# Designing a nanobody against Helicobacter Cas2

Target, the CRISPR-associated endoribonuclease Cas2 from Helicobacter: MEEKFMRVLVMFDMPTSTKEDRKASAKFRKDLIKEGFMMLQFSVYMRICKGVASANNHIDRLYLYLPRKGHIRALILTEKQFDNMRLLLGQKSECERANAPRQLTLF

Starting nanobody, numbered sequentially: QVQLQESGGGLVQPGGSLRLSCAASGSSISKYVVGWYRQAPGKQRELVAAITRAGTTGYADSVKGRFTISRDNAKNTVYLQMNSLKPEDTAVYYCTAIDSNTGVAYWGQGTQVTVSS

Co-folded model of the target and the binder:
Amino acid sequence: MEEKFMRVLVMFDMPTSTKEDRKASAKFRKDLIKEGFMMLQFSVYMRICKGVASANNHIDRLYLYLPRKGHIRALILTEKQFDNMRLLLGQKSECERANAPRQLTLF
Amino acid sequence: QVQLQESGGGLVQPGGSLRLSCAASGSSISKYVVGWYRQAPGKQRELVAAITRAGTTGYADSVKGRFTISRDNAKNTVYLQMNSLKPEDTAVYYCTAIDSNTGVAYWGQGTQVTVSS
């Protein structure tokens, strides 16, 4: 039976040309952290969720924080799909080192 | 495709209360994240309150403690209870239903709320 944990991957592209735009981008990043997302890399965030229902709920909650400009995408992955992500350059981030299936306790 | 009709707007004195209703047809409102937005003349549209499919609510800082969003799936309706109304709450209020699987949003036609002494 497949593990019940899912990963929500959030990727975004927001304008940063004005002071207002940069403030909006910073606020959205802060809101993602508040919602339990961790940075995978710049403008790519990930959250571990217990089951598909939790993953869907956390995507729904992001509508409470959406900025006015940009493109924001969310994708639900299984643990297997996330583990199979190929790191073509660089080193794994802190959130990739987390062992969600075994011991991770979320709020 | 869901269709939304707002009602309950009107003229009210400062400190008063109104309850807005967003009646859905063509689809169950339970399938959507539902939000209330408002737009005052000459201003950009802003999110006021939202409720997720799971019932989690969120509010703009300017309305926290005064407004309450709720969902009645049996009546296929979402409500916005607005208490302690202020002149700055004057706006056209829009209901939106968002299919979070696709990102597609459906909008009502809006209802006017005017807070004036």

All structures and binding effects here are computed, not measured, and may be mistaken.

## Arginine in place of Val33, glycine in place of Ala50, tryptophan in place of Ile98

Would these binder mutations be worth keeping?

Prediction: No, binding declines sharply from the starting design, our reference.

In the reference, Val33 (CDR1) rests against target Asp60 and Tyr63, Ala50 (CDR2) grazes target Leu64, and Ile98 (CDR3) leans on Tyr63. The candidate has no reliable bound pose. Arginine and tryptophan may crowd the surface around Tyr63.

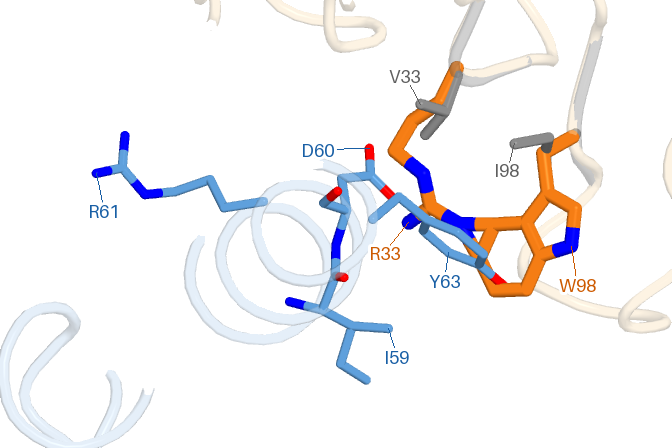
Tryptophan at 98 and arginine at 33, overlaid on the reference pose near target Asp60 and Tyr63, with old side chains gray, new ones orange and target residues blue. Throughout, dashed lines are the polar contacts of just the one model drawn; the text counts only contacts that most of the models share.

## Tyrosine in place of Val33, methionine in place of Gly58

Is this candidate going to bind worse?

Prediction: Yes, much worse.

Binder Val33 fits against target Asp60 and Tyr63, while Gly58 (CDR2) skims target Leu64. Both replacements add bulk, and no convincing pose emerges, perhaps for lack of room.

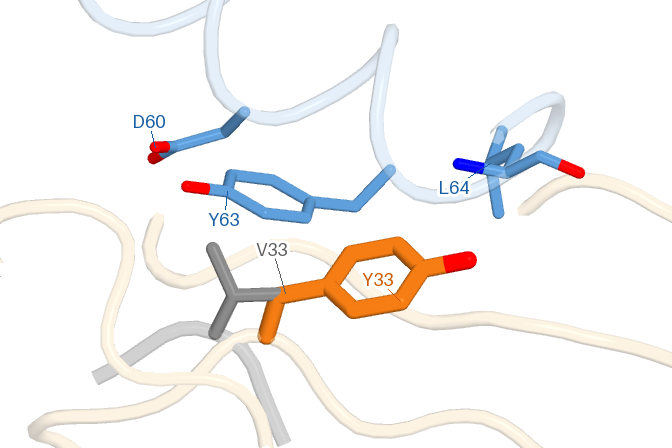
Tyrosine at 33, with target Asp60, Tyr63 and Leu64.

## Leucine in place of Val33, proline in place of Thr52, lysine in place of Ile98

Is this candidate an upgrade over the reference?

Prediction: No, it is a major downgrade for binding.

Binder Thr52 (CDR2) sits against target Asp60 and Arg61, while Val33 and Ile98 share target Tyr63. The candidate cannot be placed confidently. Proline may distort CDR2, and lysine brings charge to a hydrophobic contact, but their effects cannot be separated from leucine's.

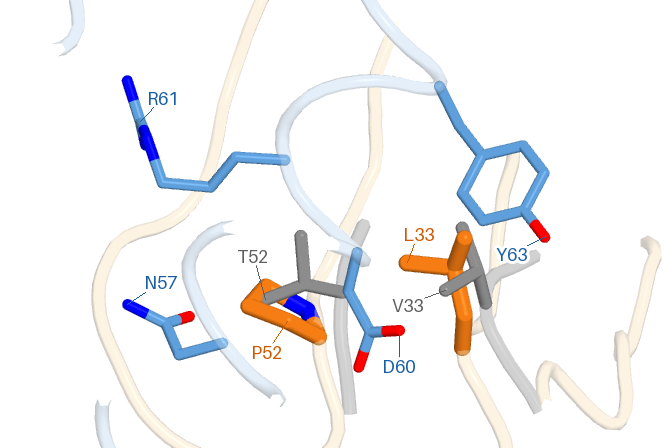
Proline at 52 and leucine at 33, with target Asp60, Arg61 and Tyr63.

## Asparagine in place of Thr56, serine in place of Ala105

Does this pair favor binding or disfavor it?

Prediction: It favors binding, and the candidate becomes the reference.

Binder Thr56 (CDR2) only rests against target Arg61. Asparagine keeps that contact and adds a hydrogen bond, its amide oxygen being a natural partner for arginine. Binder Thr52 gains contact with target Leu64 as framework Leu47 loses it. Position 105 (CDR3) has no lasting target contact either way, so the new bond is the likelier, though unproven, explanation.

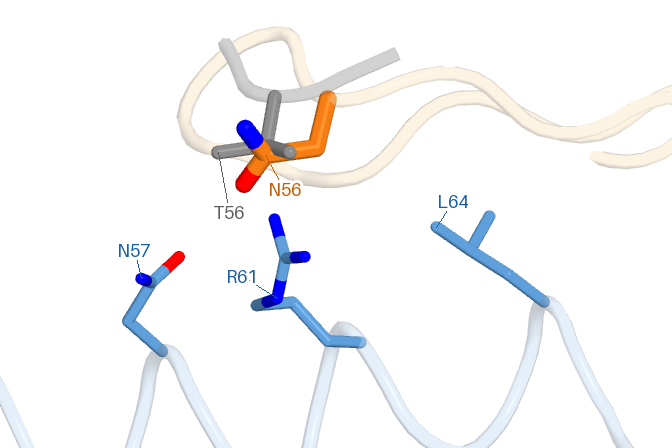
Asparagine at 56, with target Asn57, Arg61 and Leu64.

## Glycine in place of Ile98, serine in place of Asn101

Does this candidate bind more tightly than the reference?

Prediction: No, binding is weaker.

Glycine gives up most of Ile98's contact with target Tyr63, and serine loses the faint touch of Asn101 (CDR3) on target Asn56. The binder's own Asn56 leaves target Arg61 and, like Thr52, hydrogen-bonds to target Asn57. Target Leu64 passes from Thr52 back to Leu47. Losing the Arg61 bond may matter more than either local change.

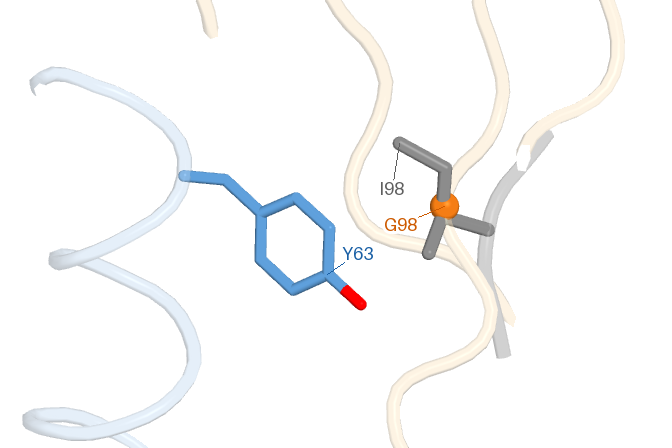
Glycine at 98, with target Tyr63.

## Valine in place of Thr52, serine in place of Thr57

Is the effect on affinity positive, negative or null?

Prediction: Negative.

Valine resembles threonine but lacks its hydroxyl. It keeps target Asp60 and Leu64 but loses Arg61, which binder Asn56 also releases. Position 57 (CDR2) still only brushes Leu64, and binder Leu47 regains it. Again, a setback accompanies disengagement from Arg61.

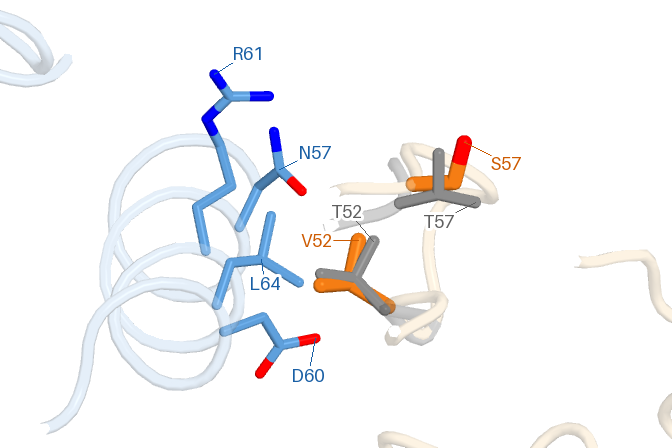
Valine at 52 and serine at 57, with target Asp60, Arg61 and Leu64.

## Lysine in place of Arg53, tyrosine in place of both Ala54 and Thr57

Would these mutations be worth adopting?

Prediction: No, binding falls steeply.

Binder Arg53 (CDR2) holds target Asp60 through a salt bridge and a backbone hydrogen bond. Ala54 and Thr57 lightly touch target Asn57 and Leu64, respectively. No dependable pose remains. Lysine keeps the charge but may miss arginine's geometry, or the tyrosines may be too large.

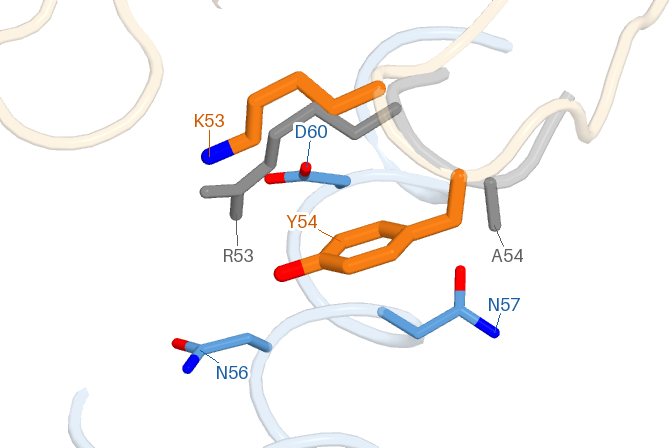
Tyrosine at 54 and lysine at 53, with target Asn56, Asn57 and Asp60.

## Tryptophan in place of Ile51, glutamate in place of Asn56, methionine in place of Ile98

Will this candidate bind worse?

Prediction: No, about equally, and the reference stays.

Glutamate trades asparagine's hydrogen bond with target Arg61 for a salt bridge. Methionine preserves the packing on target Tyr63, while tryptophan loses the slight touch of Ile51 (CDR2) on target Leu64. In the framework, Glu46 pairs with target Arg68 and Leu47 returns to Leu64. The new salt bridges bring no net gain, perhaps because charged groups must shed water to pair.

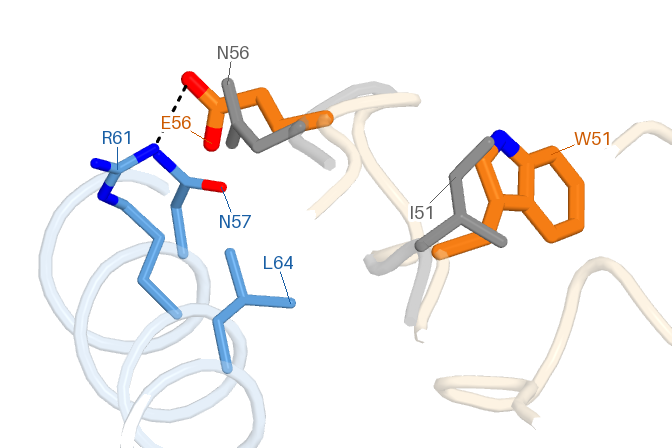
Glutamate at 56 and tryptophan at 51, with target Asn57, Arg61 and Leu64.

## Lysine in place of Thr52, threonine in place of Ala54

Is this pair an upgrade for binding?

Prediction: No, it is a severe downgrade.

Binder Thr52 nestles among target Asp60, Arg61 and Leu64, with Ala54 just reaching target Asn57. The candidate's placement is uncertain. A long, positive lysine may fit poorly beside Arg61, although threonine at 54 could also contribute.

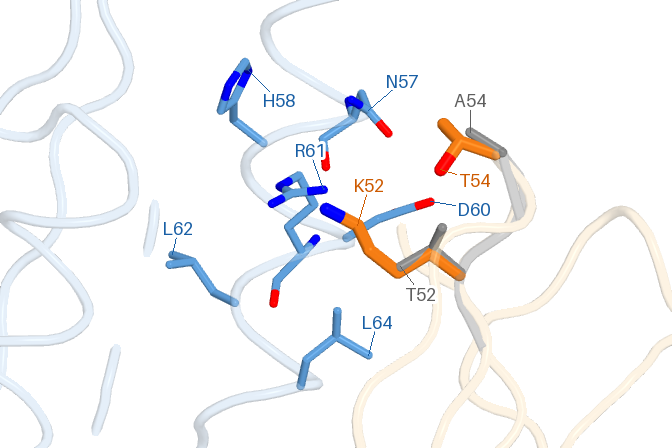
Lysine at 52 and threonine at 54, overlaid on the reference pose near target Asn57, Asp60, Arg61 and Leu64.

## Serine in place of Thr52, leucine in place of Ile98

Do these mutations favor binding or disfavor it?

Prediction: They strongly disfavor it.

Serine removes a methyl group where binder Thr52 meets target Asp60, Arg61 and Leu64. Leucine shifts the branch point of the side chain facing target Tyr63. Despite such modest changes, no trustworthy pose results. Threonine's exact shape may matter, though leucine cannot be excluded.

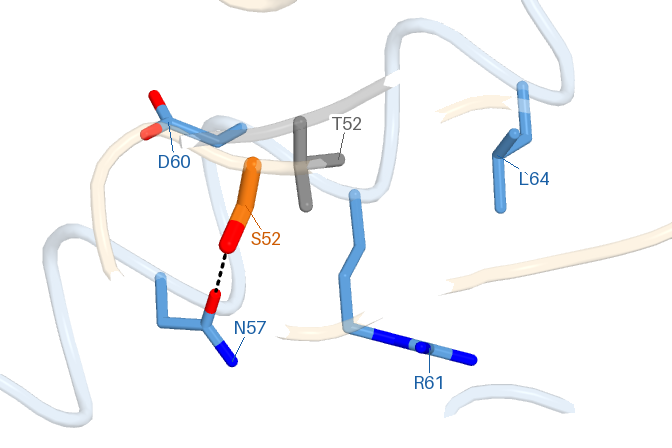
Serine at 52, with target Asp60, Arg61 and Leu64.

## Isoleucine in place of Thr57, glutamine in place of Gly58

Does this candidate hold the target more tightly than the reference?

Prediction: No, binding is far weaker.

Both original residues skim target Leu64. Isoleucine loses that touch, while glutamine settles against target Leu64 and Tyr65. The contacts do not explain so large a decline, and added packing is evidently no guarantee.

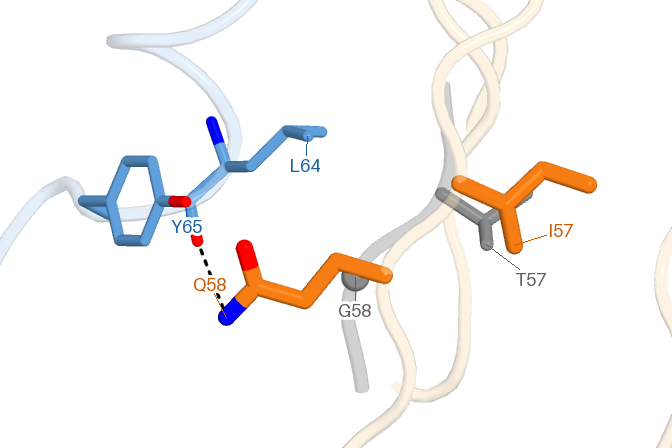
Glutamine at 58 and isoleucine at 57, with target Leu64 and Tyr65.

## Leucine in place of Arg53, histidine in place of Asn101, asparagine in place of Gly103

Is the effect on affinity positive, negative or null?

Prediction: Strongly negative.

Leucine cannot reproduce Arg53's salt bridge to target Asp60. The CDR3 mutations enlarge residues that only graze target Asn56 (from 101) and Tyr63 (from 103). The candidate finds no credible pose, plausibly in part because Asp60 loses its charged partner.

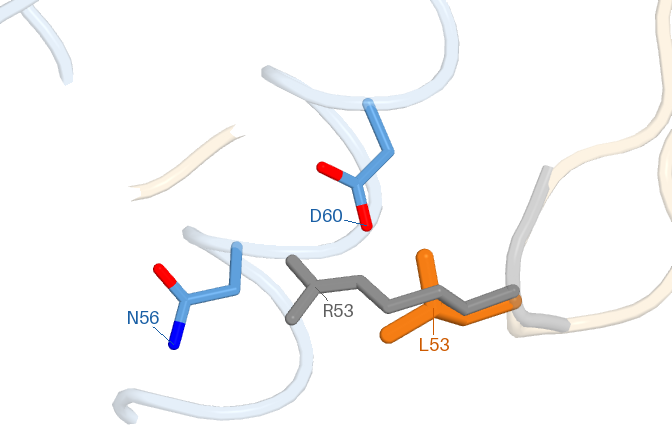
Leucine at 53, with target Asn56 and Asp60.

## Asparagine in place of Thr52, methionine in place of Gly103

Would this pair be worth keeping?

Prediction: No, binding drops substantially.

Asparagine is polar like Thr52 but presents a different shape to target Asp60, Arg61 and Leu64. Methionine adds a long side chain where Gly103 brushes target Tyr63. Either could explain why no clear pose appears.

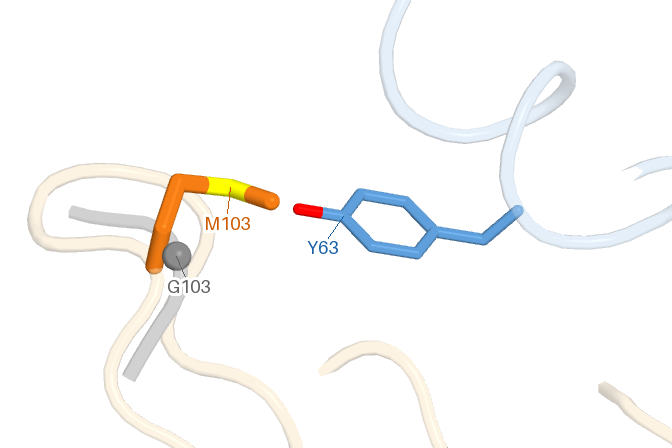
Methionine at 103, overlaid on the reference pose beside target Tyr63.

## Leucine in place of Lys31, glycine in place of both Val34 and Ile98

Is this candidate going to bind worse?

Prediction: No, better, and it becomes the reference.

Positions 31 and 34 (CDR1) make no lasting target contact before or after, and glycine at 98 keeps only a trace of contact with target Tyr63. Elsewhere, framework Gln44 meets target Lys69, Glu46 forms a salt bridge with target Arg68, and Ala50 closes on target Leu64. Binder Asn56 loses its packing against target Arg61 but keeps the hydrogen bond.

The nanobody may be settling differently. Glycine at 98 also appeared in a weaker candidate, so its effect may depend on accompanying mutations.

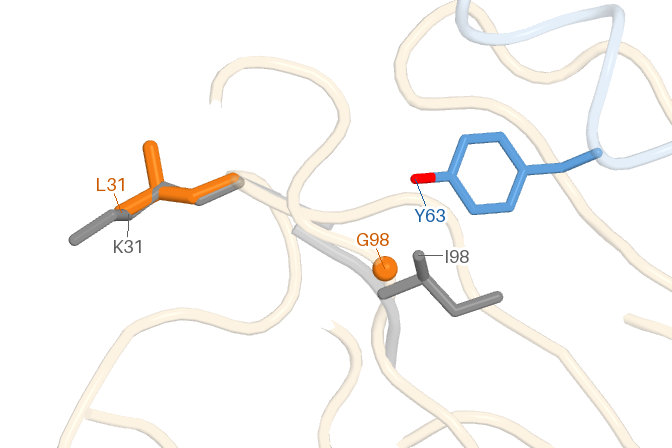
Glycine at 98 and leucine at 31, with target Tyr63.

## Histidine in place of Arg53, glutamate in place of Asn101

Is this candidate an upgrade over the reference?

Prediction: No, it is a large step down in binding.

Histidine is shorter than Arg53 and mostly neutral, a poor substitute opposite target Asp60. Glutamate adds negative charge where binder Asn101 grazes target Asn56. The pose becomes unreliable, possibly because the salt bridge is lost.

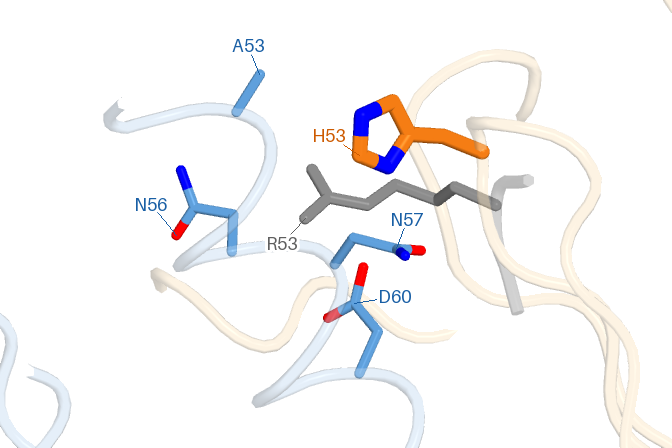
Histidine at 53, with target Asn56, Asn57 and Asp60.

## Isoleucine in place of Thr52, asparagine in place of Asp99, glycine in place of Ser100

Does this combination favor binding or disfavor it?

Prediction: It disfavors binding heavily.

Isoleucine adds nonpolar bulk where Thr52 meets target Asp60, Arg61 and Leu64. In CDR3, Asp99 only brushes target Tyr63, but Ser100 rests on it and hydrogen-bonds to Asp60. No secure pose survives, perhaps because isoleucine and glycine both disturb the contacts around Asp60.

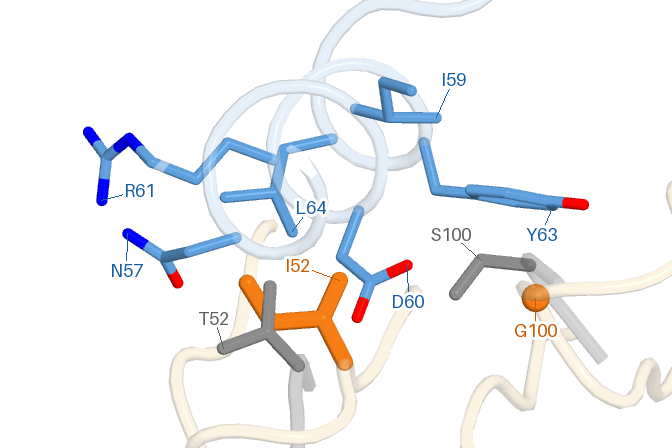
Isoleucine at 52 and glycine at 100, with target Asp60, Arg61, Tyr63 and Leu64.

## The resulting design

The best design carries leucine at 31, glycine at 34 and 98, asparagine at 56 and serine at 105. It is predicted to bind far better than the starting nanobody, with moderate confidence in the modelled interface.

Its sequence: QVQLQESGGGLVQPGGSLRLSCAASGSSISLYVGGWYRQAPGKQRELVAAITRAGNTGYADSVKGRFTISRDNAKNTVYLQMNSLKPEDTAVYYCTAGDSNTGVSYWGQGTQVTVSS

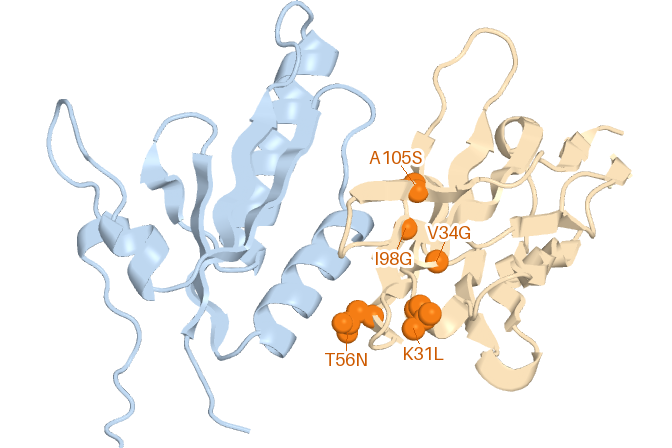
The final complex, with the target pale blue, the binder pale orange and side chains that differ from the start as orange spheres.

## What this target wants

The predictions favor a close fit along the target helix bearing Asp60, Arg61, Tyr63 and Leu64. Asp60 takes a salt bridge from binder Arg53 and a hydrogen bond from Ser100. Arg61 suits a hydrogen-bond acceptor at binder position 56, with asparagine in the best design and glutamate apparently tolerated.

Compact side chains supply the packing: Val33 against Asp60 and Tyr63, Thr52 against Asp60, Arg61 and Leu64, and Ala50 against Leu64. Position 98 needs no large side chain in the right setting. On the neighboring target loop, framework Glu46 pairs with Arg68 and Gln44 rests on Lys69.

The predictions argue against enlarging Val33 or Gly58, replacing Thr52 or Arg53, and losing the bond to Arg61. Because mutations always come in groups here, these are recurring patterns, not isolated effects.